Scientist: The target is Acb1, an anti-CBASS protein from Risingsunvirus risingsun, and the binder is a nanobody, numbered sequentially along its chain.

Target sequence: MGLGYIDVKLDSKQEDDLIRDLTTLGIKALPKGKYHCTVIYDKREELDKPLCDIDPEQVFEAHVVEVKPLGDALVFTMTSKDIYDEFRRLQEAGYQHSFPELLVHMSICYDFSAYDKLKVEQFMGRWIGRNIQFSRESLQPVKY

Starting nanobody: EVQLVESGGGLVQAGGSLRLSCVASGIKYFSYVVAWYRQPPGNERDWVATIYRDLTYYADSVKGRFTVSRDNAKNTLYLQMNSLEPEDTATYYCWDVILEIWGQGTLVTVSS

Computed backbone of the complex, before any changes:
């Protein structure tokens, strides 16, 4: 099992706000603690130890660009110099991202096609263009 | 080189109005997601308003008092601020969300 999955977690207070906004509109939120953004996904199975240190206290700023479908999820797409800088740092340490490019995004909910379109649009208006913060970077096993 | 330059800040009495401008150079048009932020003295930058394509969104604290708009012919964003309160005192920044470019800021001081 390879240790190649590195993510960052949404700030706990902003996570509470996000869950509240979704729940108020009747959209099923993810459980608390599940809102995160992938920094790198390296599915090589030979990774058995960290290739570099990570700092759980480091804060990564991001800004919401769009709310759009990705597979069966509705996601924030985001811009983030901080997350891209960390991605590059991890690549320089030897991690290899298993996709051609990093898409900086965060899943908001699943099965979104079941929701009222107007409710989704109201949700968008509270978040597009807004800054959000991530921290608690962690290294996890890739699940094959 | 792409630059964003804010202007129109100043000192105003509570209840007054100001219009801020943000002019872009080095690009033909602002991106389809642009925003205004403000930083009150000694505090973090707070989101104020967003233009997303043809839609506008506002923070609750400014809704009904502030209006954001864009003029593509002049490559300019505007923030019309009415019914100003001392709590609106801040440095105001425009920001292109896609290009990740901030302006230099313009100071607004609202006296009681």
């Amino acid at each position: 099992m390879g240790l190649g999955y590195i993510d960052v977690k949404l700030d706990s207070k902003q996570e509470d706000d996000l869950i509240r906004d979704l729940t108020t509109l009747g959209i099923k939120a993810l459980p608390k603690g599940k809102y995160h953004c992938t920094v790198i996904y390296d599915k090589r199975e030979e990774l058995d130890k960290p290739l570099c240190d990570i700092d759980p206290e480091q804060v990564f700023e991001a800004h919401v660009v769009e709310v759009k479908p990705l597979g069966d999820a509705l996601v924030f797409t985001m811009t983030s110099k901080d997350i891209y800088d960390e991605f590059r740092r991890l690549q320089e340490a030897g991690y290899q991202h298993s996709f051609p490019e990093l898409l900086v995004h965060m899943s908001i909910c699943y099965d979104f096609s079941a929701y009222d379109k107007l409710k989704v649009e109201q949700f968008m208006g509270r978040w597009i263009g807004r800054n959000i913060q991530f921290s608690r970077e962690s290294l996890q096993p890739v699940k094959y | 080189e792409v630059q964003l330059v804010e202007s129109g800040g100043g000192l105003v009495q509570a209840g007054g109005s100001l219009r801020l401008s943000c002019v872009a150079s080095g690009i033909k048009y602002f991106s389809y997601v642009v925003a205004w932020y403000r930083q009150p003295p000694g505090n973090e930058r707070d989101w104020v308003a967003t233009i997303y394509r043809d839609l506008t969104y506002y923070a609750d604290s400014v809704k009904g008092r502030f209006t954001v708009s864009r003029d593509n012919a002049k490559n300019t964003l505007y923030l019309q601020m009415n019914s100003l309160e001392p709590e609106d005192t801040a440095t105001y920044y425009c920001w292109d969300v896609i290009l990740e470019i901030w302006g230099q800021g313009t100071l607004v001081t609202v006296s009681s």

Where does it sit?

Colleague: Across the target's strand residues H63 to E66, T79 and G129 to N131, along with nearby loops and helices, including K81, G125, R126 and I128. All three CDRs and part of the framework take part. The structures are predicted, and every effect on binding is computed from them rather than measured.

Scientist: What about the nanobody mutations Y52F and E100S? In CDR2, Y52 hydrogen-bonds to the target's E66 and rests against I128. In CDR3, E100 contacts the target's T79 and bonds to its K81 backbone.

Colleague: The calculation strongly disfavors this variant and finds no reliable placement for it. Phenylalanine lacks the hydroxyl for bonding to E66, and serine has little reach, so either could be responsible.

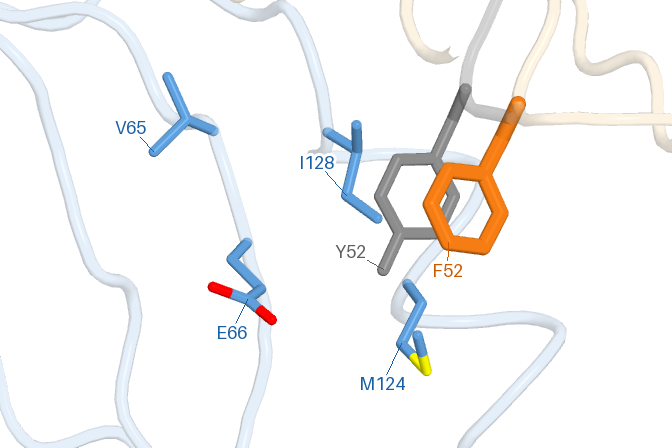
Y52F beside the target's E66 and I128, with the old side chain gray, the new one orange and target residues blue. Throughout, dashed lines are the polar contacts of just the one model drawn; the discussion ignores those that don't recur across predictions.

Scientist: Back on the starting design, what do K28T and Y32F do in CDR1? K28 has no consistent target contact, while Y32 lies against the target's V65 and E66.

Colleague: This variant is expected to be a stronger binder and becomes the best design so far. T28 makes no lasting contact, and F32 keeps both partners. The nanobody's V33 now meets the target's V65, while its V97 and E100 reach the target's H63. A less polar ring may settle better beside V65, but the mutations share the credit.

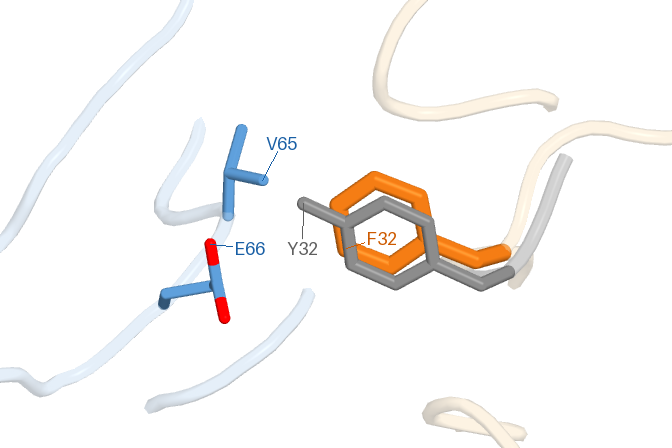
Y32F with the target's V65 and E66.

Scientist: And adding D54S and E100M? D54, in CDR2, has no regular partner. E100 now hydrogen-bonds to the target's H63 and K81 backbone, and touches T79 and S80.

Colleague: The calculation favors the pair, so both carry forward. S54 has no regular partner either. M100 gives up the hydrogen bonds and lies along the target's T79, S80, K81 and Y84. Flexible, nonpolar methionine may cover that patch without the cost of burying a charge, though D54S could also contribute.

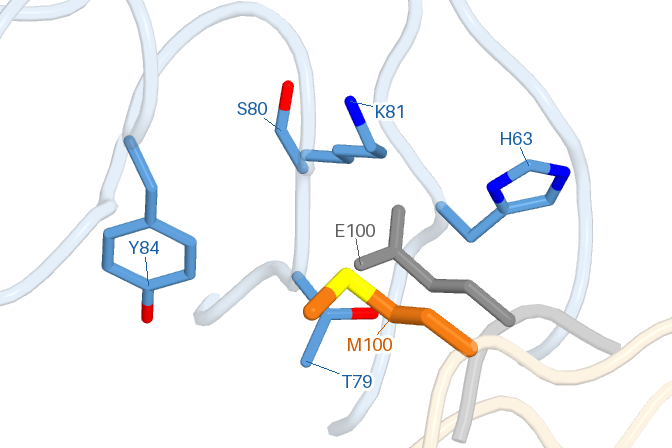
E100M among the target's H63, T79, S80, K81 and Y84.

Scientist: How about V33L with Y57I? V33, in CDR1, touches the target's V65, and Y57, in CDR2, covers its G125 and I128.

Colleague: That is expected to be a much weaker binder, with no dependable pose, so both are dropped. Leucine may crowd the space by V65, or isoleucine may cover G125 less well than a flat ring.

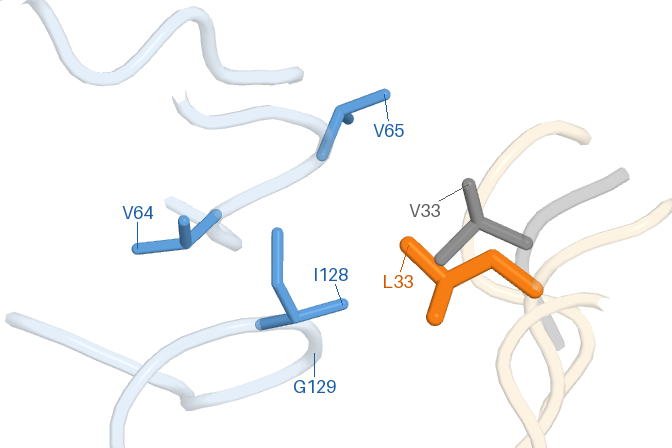
V33L near the target's V64, V65, I128 and G129.

Scientist: In CDR3, V97 and I98 both contact the target's V65, and V97's backbone bonds to its T79. What happens with V97M and I98T?

Colleague: They are heavily disfavored, and the model cannot place the nanobody with confidence. A longer residue at 97 might displace the backbone, while threonine at 98 brings polarity to a hydrophobic contact. Neither effect is isolated.

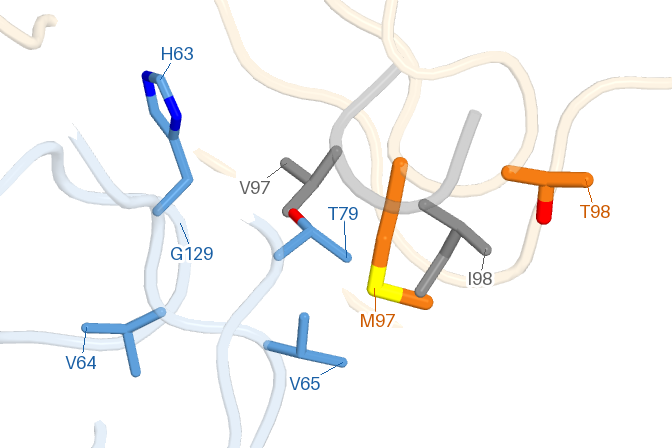
V97M and I98T laid onto the earlier design's pose, by the target's V65 and T79.

Scientist: Take Y52D and I98K. Y52 bonds to the target's E66 and now touches M124 as well as I128. I98 leans on the target's V65.

Colleague: Expect a far weaker binder, with an uncertain pose. Aspartate would put a negative charge near E66, and lysine a positive one against nonpolar V65. Both are plausible penalties.

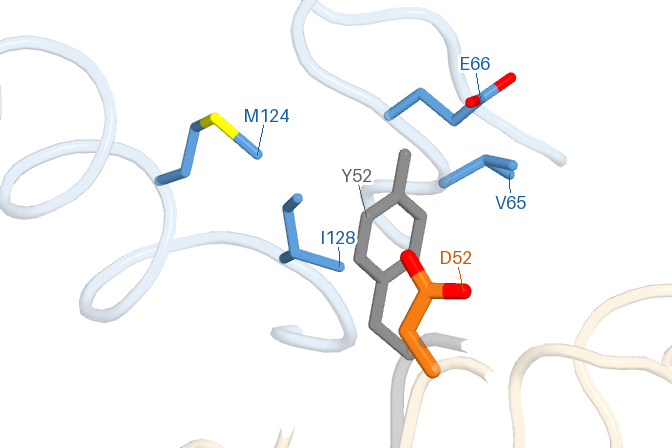
Y52D laid onto the earlier design's pose, facing the target's E66, M124 and I128.

Scientist: What of F32N with Y52L? F32 covers the target's V65 and E66, and Y52 spans its E66, M124 and I128.

Colleague: The calculation disfavors this by a wide margin, and no convincing complex emerges. Removing both rings around E66 probably costs packing, and leucine cannot replace the hydrogen bond.

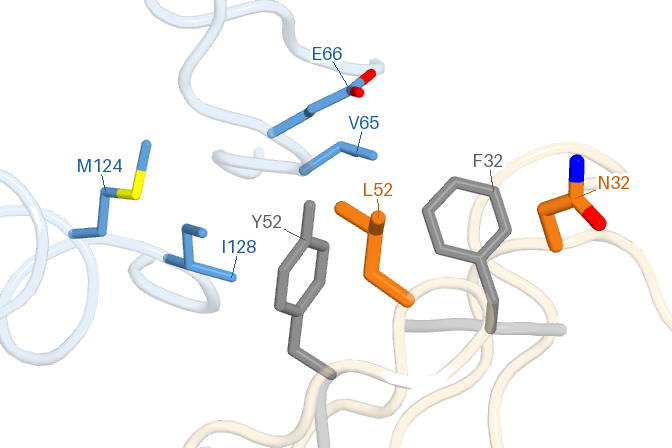
Y52L and F32N around the target's V65, E66, M124 and I128.

Scientist: And Y52I alone, replacing the tyrosine that bonds to the target's E66 and contacts M124 and I128?

Colleague: It is expected to bind much more weakly, again without a trustworthy pose. Here one mutation is enough. Isoleucine is hydrophobic, but it is shorter and has no hydrogen-bond donor in its side chain, which likely matters beside E66.

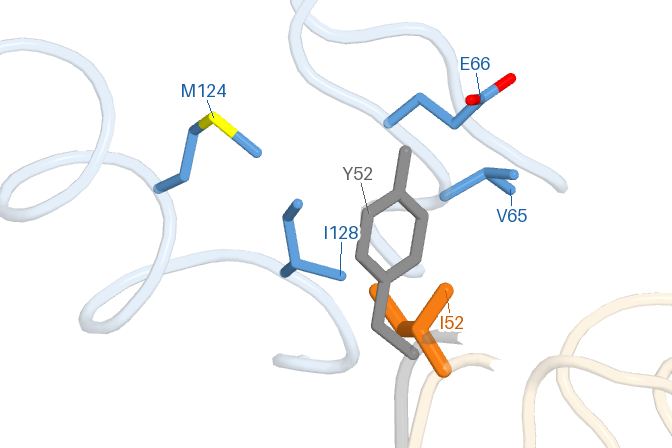
Y52I laid onto the earlier design's pose, near the target's E66, M124 and I128.

Scientist: Consider T50Q and Y52K in CDR2. T50 bonds to the target's I128 backbone and touches G129, while Y52 has its bond to E66.

Colleague: This variant is sharply disfavored, and its placement is unresolved. Lysine could in principle pair with E66, but it offers no ring for packing. Glutamine may also be too long for threonine's close approach to the backbone.

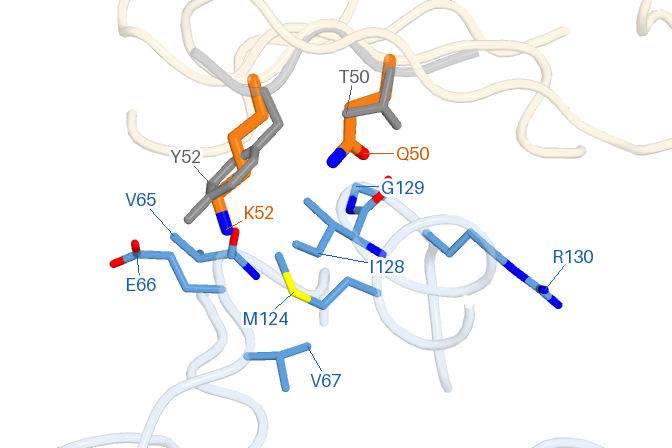
Y52K and T50Q laid onto the earlier design's pose, by the target's E66, I128 and G129.

Scientist: What does Y52H do to that tyrosine's contacts with the target's E66, M124 and I128?

Colleague: The prediction is a far weaker binder. H52 still bonds to E66 and touches I128, but it misses M124, and the nanobody's Y57 loses its contact with I128. So the hydrogen bond alone seems insufficient, and tyrosine's larger ring may be needed too.

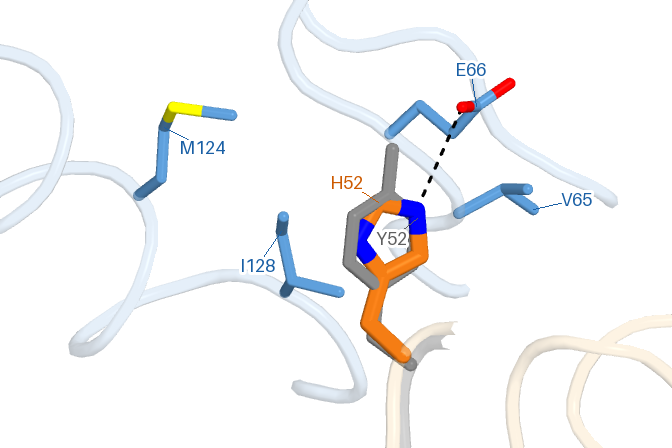
Y52H with the target's E66, M124 and I128.

Scientist: How do T50S and Y52R fare? T50 holds the target's I128 backbone, and Y52 sits between its E66, M124 and I128.

Colleague: The calculation strongly disfavors them and settles on no clear pose. Serine keeps a hydroxyl but loses a packing methyl, and arginine may fit tyrosine's space poorly. The blame cannot be divided.

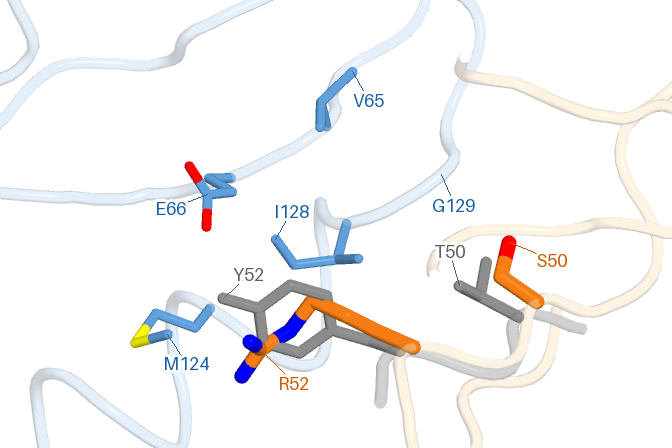
Y52R and T50S near the target's E66, I128 and G129.

Scientist: What about V97Y by itself? That valine touches the target's V65, and its backbone bonds to T79.

Colleague: A much weaker binder is expected, with no credible docking. Together with the V97M variant, this suggests there is little room for a larger side chain where the backbone approaches T79.

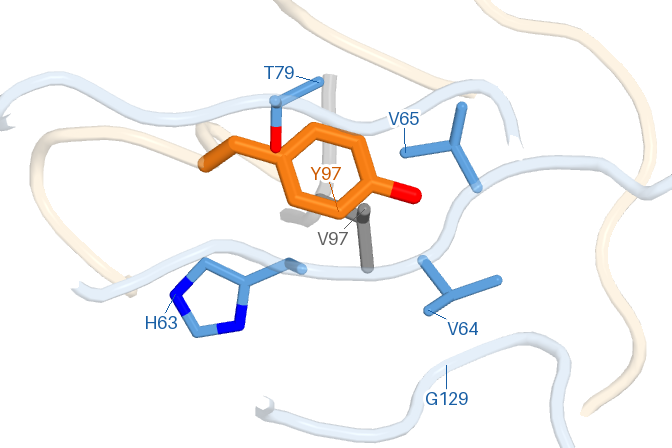
V97Y beside the target's H63, V65 and T79.

Scientist: Suppose we make F32V and I98V. Both original residues contact the target's V65, and F32 also meets E66.

Colleague: That variant is markedly disfavored. V32 has no persistent contact, V98 only grazes V65 and T79, and the nanobody's Y37 stops packing against the target's N131. The smaller side chains probably leave V65 poorly covered.

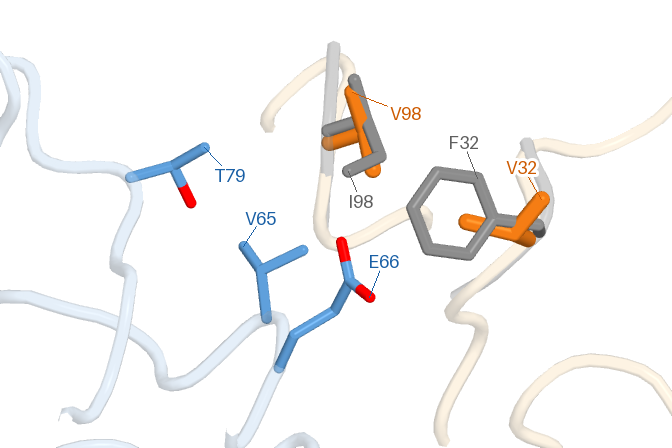
I98V and F32V by the target's V65, E66 and T79.

Scientist: And W95F? This tryptophan, at the base of CDR3, rests against the target's H63.

Colleague: It is favored by the calculation and joins the best design so far. F95 contacts the same histidine, so the contacts do not explain the gain. The smaller ring may simply fit more comfortably.

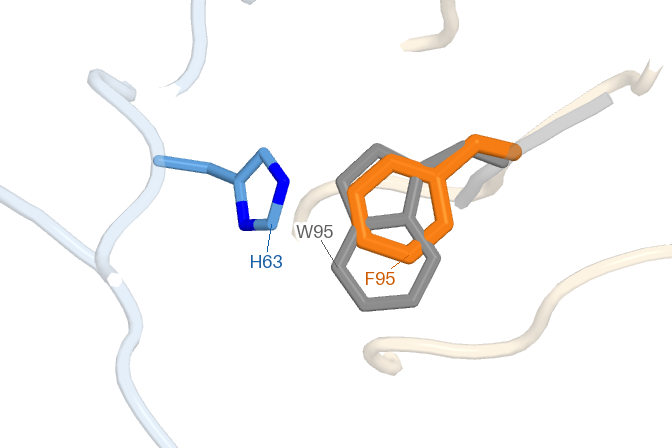
W95F against the target's H63.

Scientist: From there, what follows from F32V with the reversal F95W? F32 lies over the target's V65 and E66, and F95 against its H63.

Colleague: This one is expected to be a far weaker binder, so both phenylalanines stay. W95 still meets H63, but V32 again loses regular contact. Undoing W95F presumably costs something, and the missing ring at 32 probably adds to it.

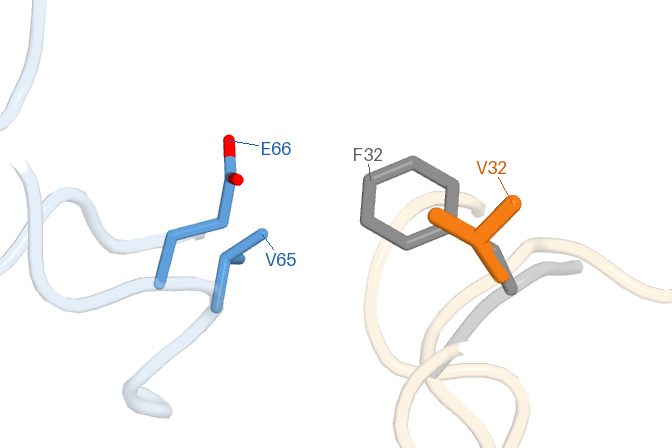
F32V near the target's V65 and E66.

Scientist: What if Y52R goes with I98V? Y52 engages the target's E66, M124 and I128, and I98 its V65.

Colleague: The combination is heavily disfavored. R52 forms a salt bridge with E66 and touches I128, but loses M124, and the nanobody's R53 loses its own bridge to E66. V98 merely brushes V65 and T79. The new bridge seems only to replace an existing one while packing suffers.

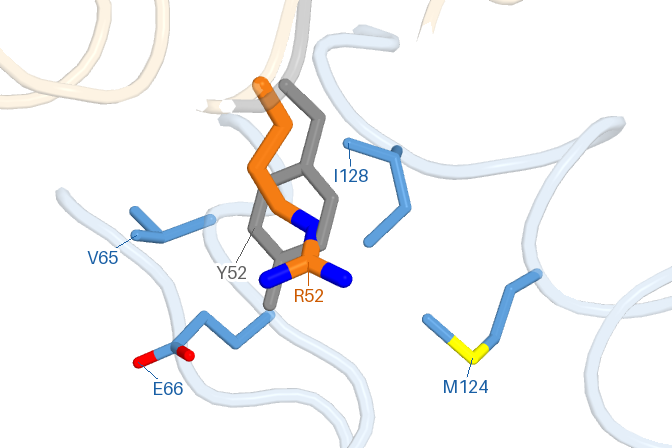
Y52R with the target's E66, M124 and I128.

Scientist: How does Y57F compare? The tyrosine lies across the target's G125 and I128.

Colleague: Predicted binding is essentially unchanged, and Y57 is retained. F57 keeps both contacts and adds M124, while the nanobody's L55 reaches the target's E121, with no net benefit. The hydroxyl appears dispensable here.

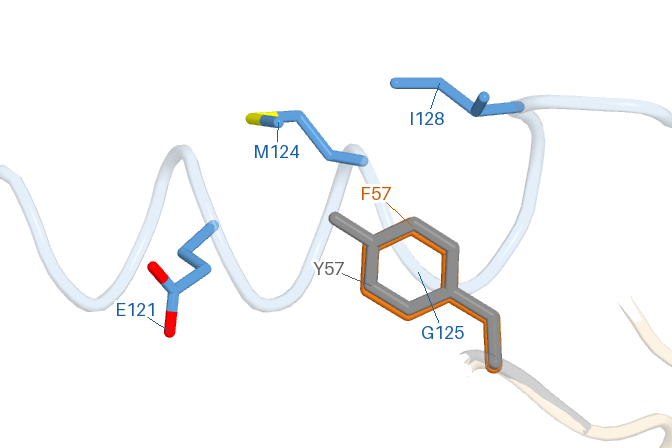
Y57F among the target's E121, M124, G125 and I128.

Scientist: And Y52L alone, in place of the tyrosine bonded to the target's E66 and touching M124 and I128?

Colleague: It is expected to be a much weaker binder. L52 retains only I128, losing E66 and M124. As with the other replacements, the likely reason is that it cannot supply both tyrosine's packing and its hydrogen bond.

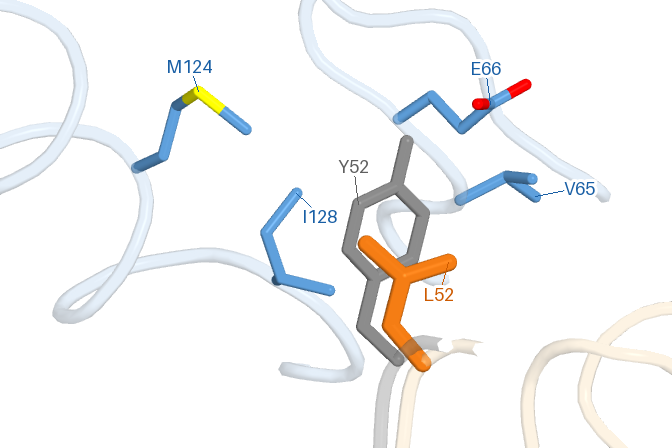
Y52L near the target's E66, M124 and I128.

Scientist: Which design is best overall?

Colleague: The one carrying K28T, Y32F, D54S, W95F and E100M. It is expected to be a much stronger binder than the start, and its interface is predicted with confidence.

Final nanobody: EVQLVESGGGLVQAGGSLRLSCVASGITYFSFVVAWYRQPPGNERDWVATIYRSLTYYADSVKGRFTVSRDNAKNTLYLQMNSLEPEDTATYYCFDVILMIWGQGTLVTVSS

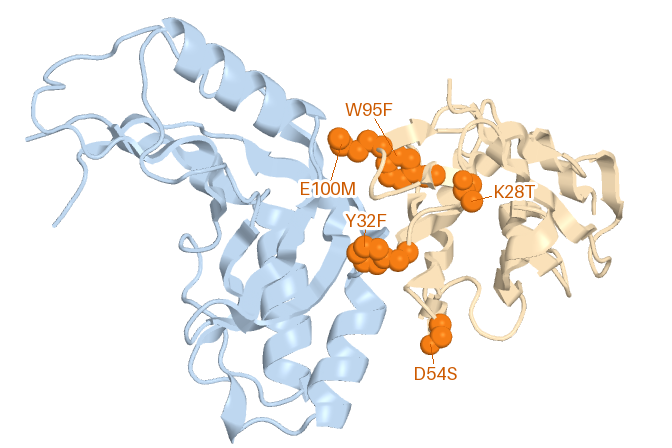
The final complex, with the target pale blue, the nanobody pale orange and side chains that differ from the start as orange spheres.

Scientist: So what does this target want from a binder?

Colleague: The predictions favor tyrosine at nanobody position 52, bonding to the target's E66 while contacting M124 and I128. They favor hydrophobic cover for the target's V65 from the nanobody's F32, V33 and I98, and a compact V97 whose backbone bonds to the target's T79. Phenylalanine suits 95, against the target's H63, and either tyrosine or phenylalanine suits 57. Methionine at 100, along the target's T79 to K81, is favored in combination with D54S.

The modelled interface also keeps salt bridges from the nanobody's R53 and D60 to the target's E66 and R126, respectively. The nanobody's T50 and Y37 bond to the target backbone at I128, G129 and N131, and its W47 rests against the target's R130. The calculations argue against replacing Y52 or enlarging V97 and, from paired mutations only, against smaller or more polar residues at 32 and 98.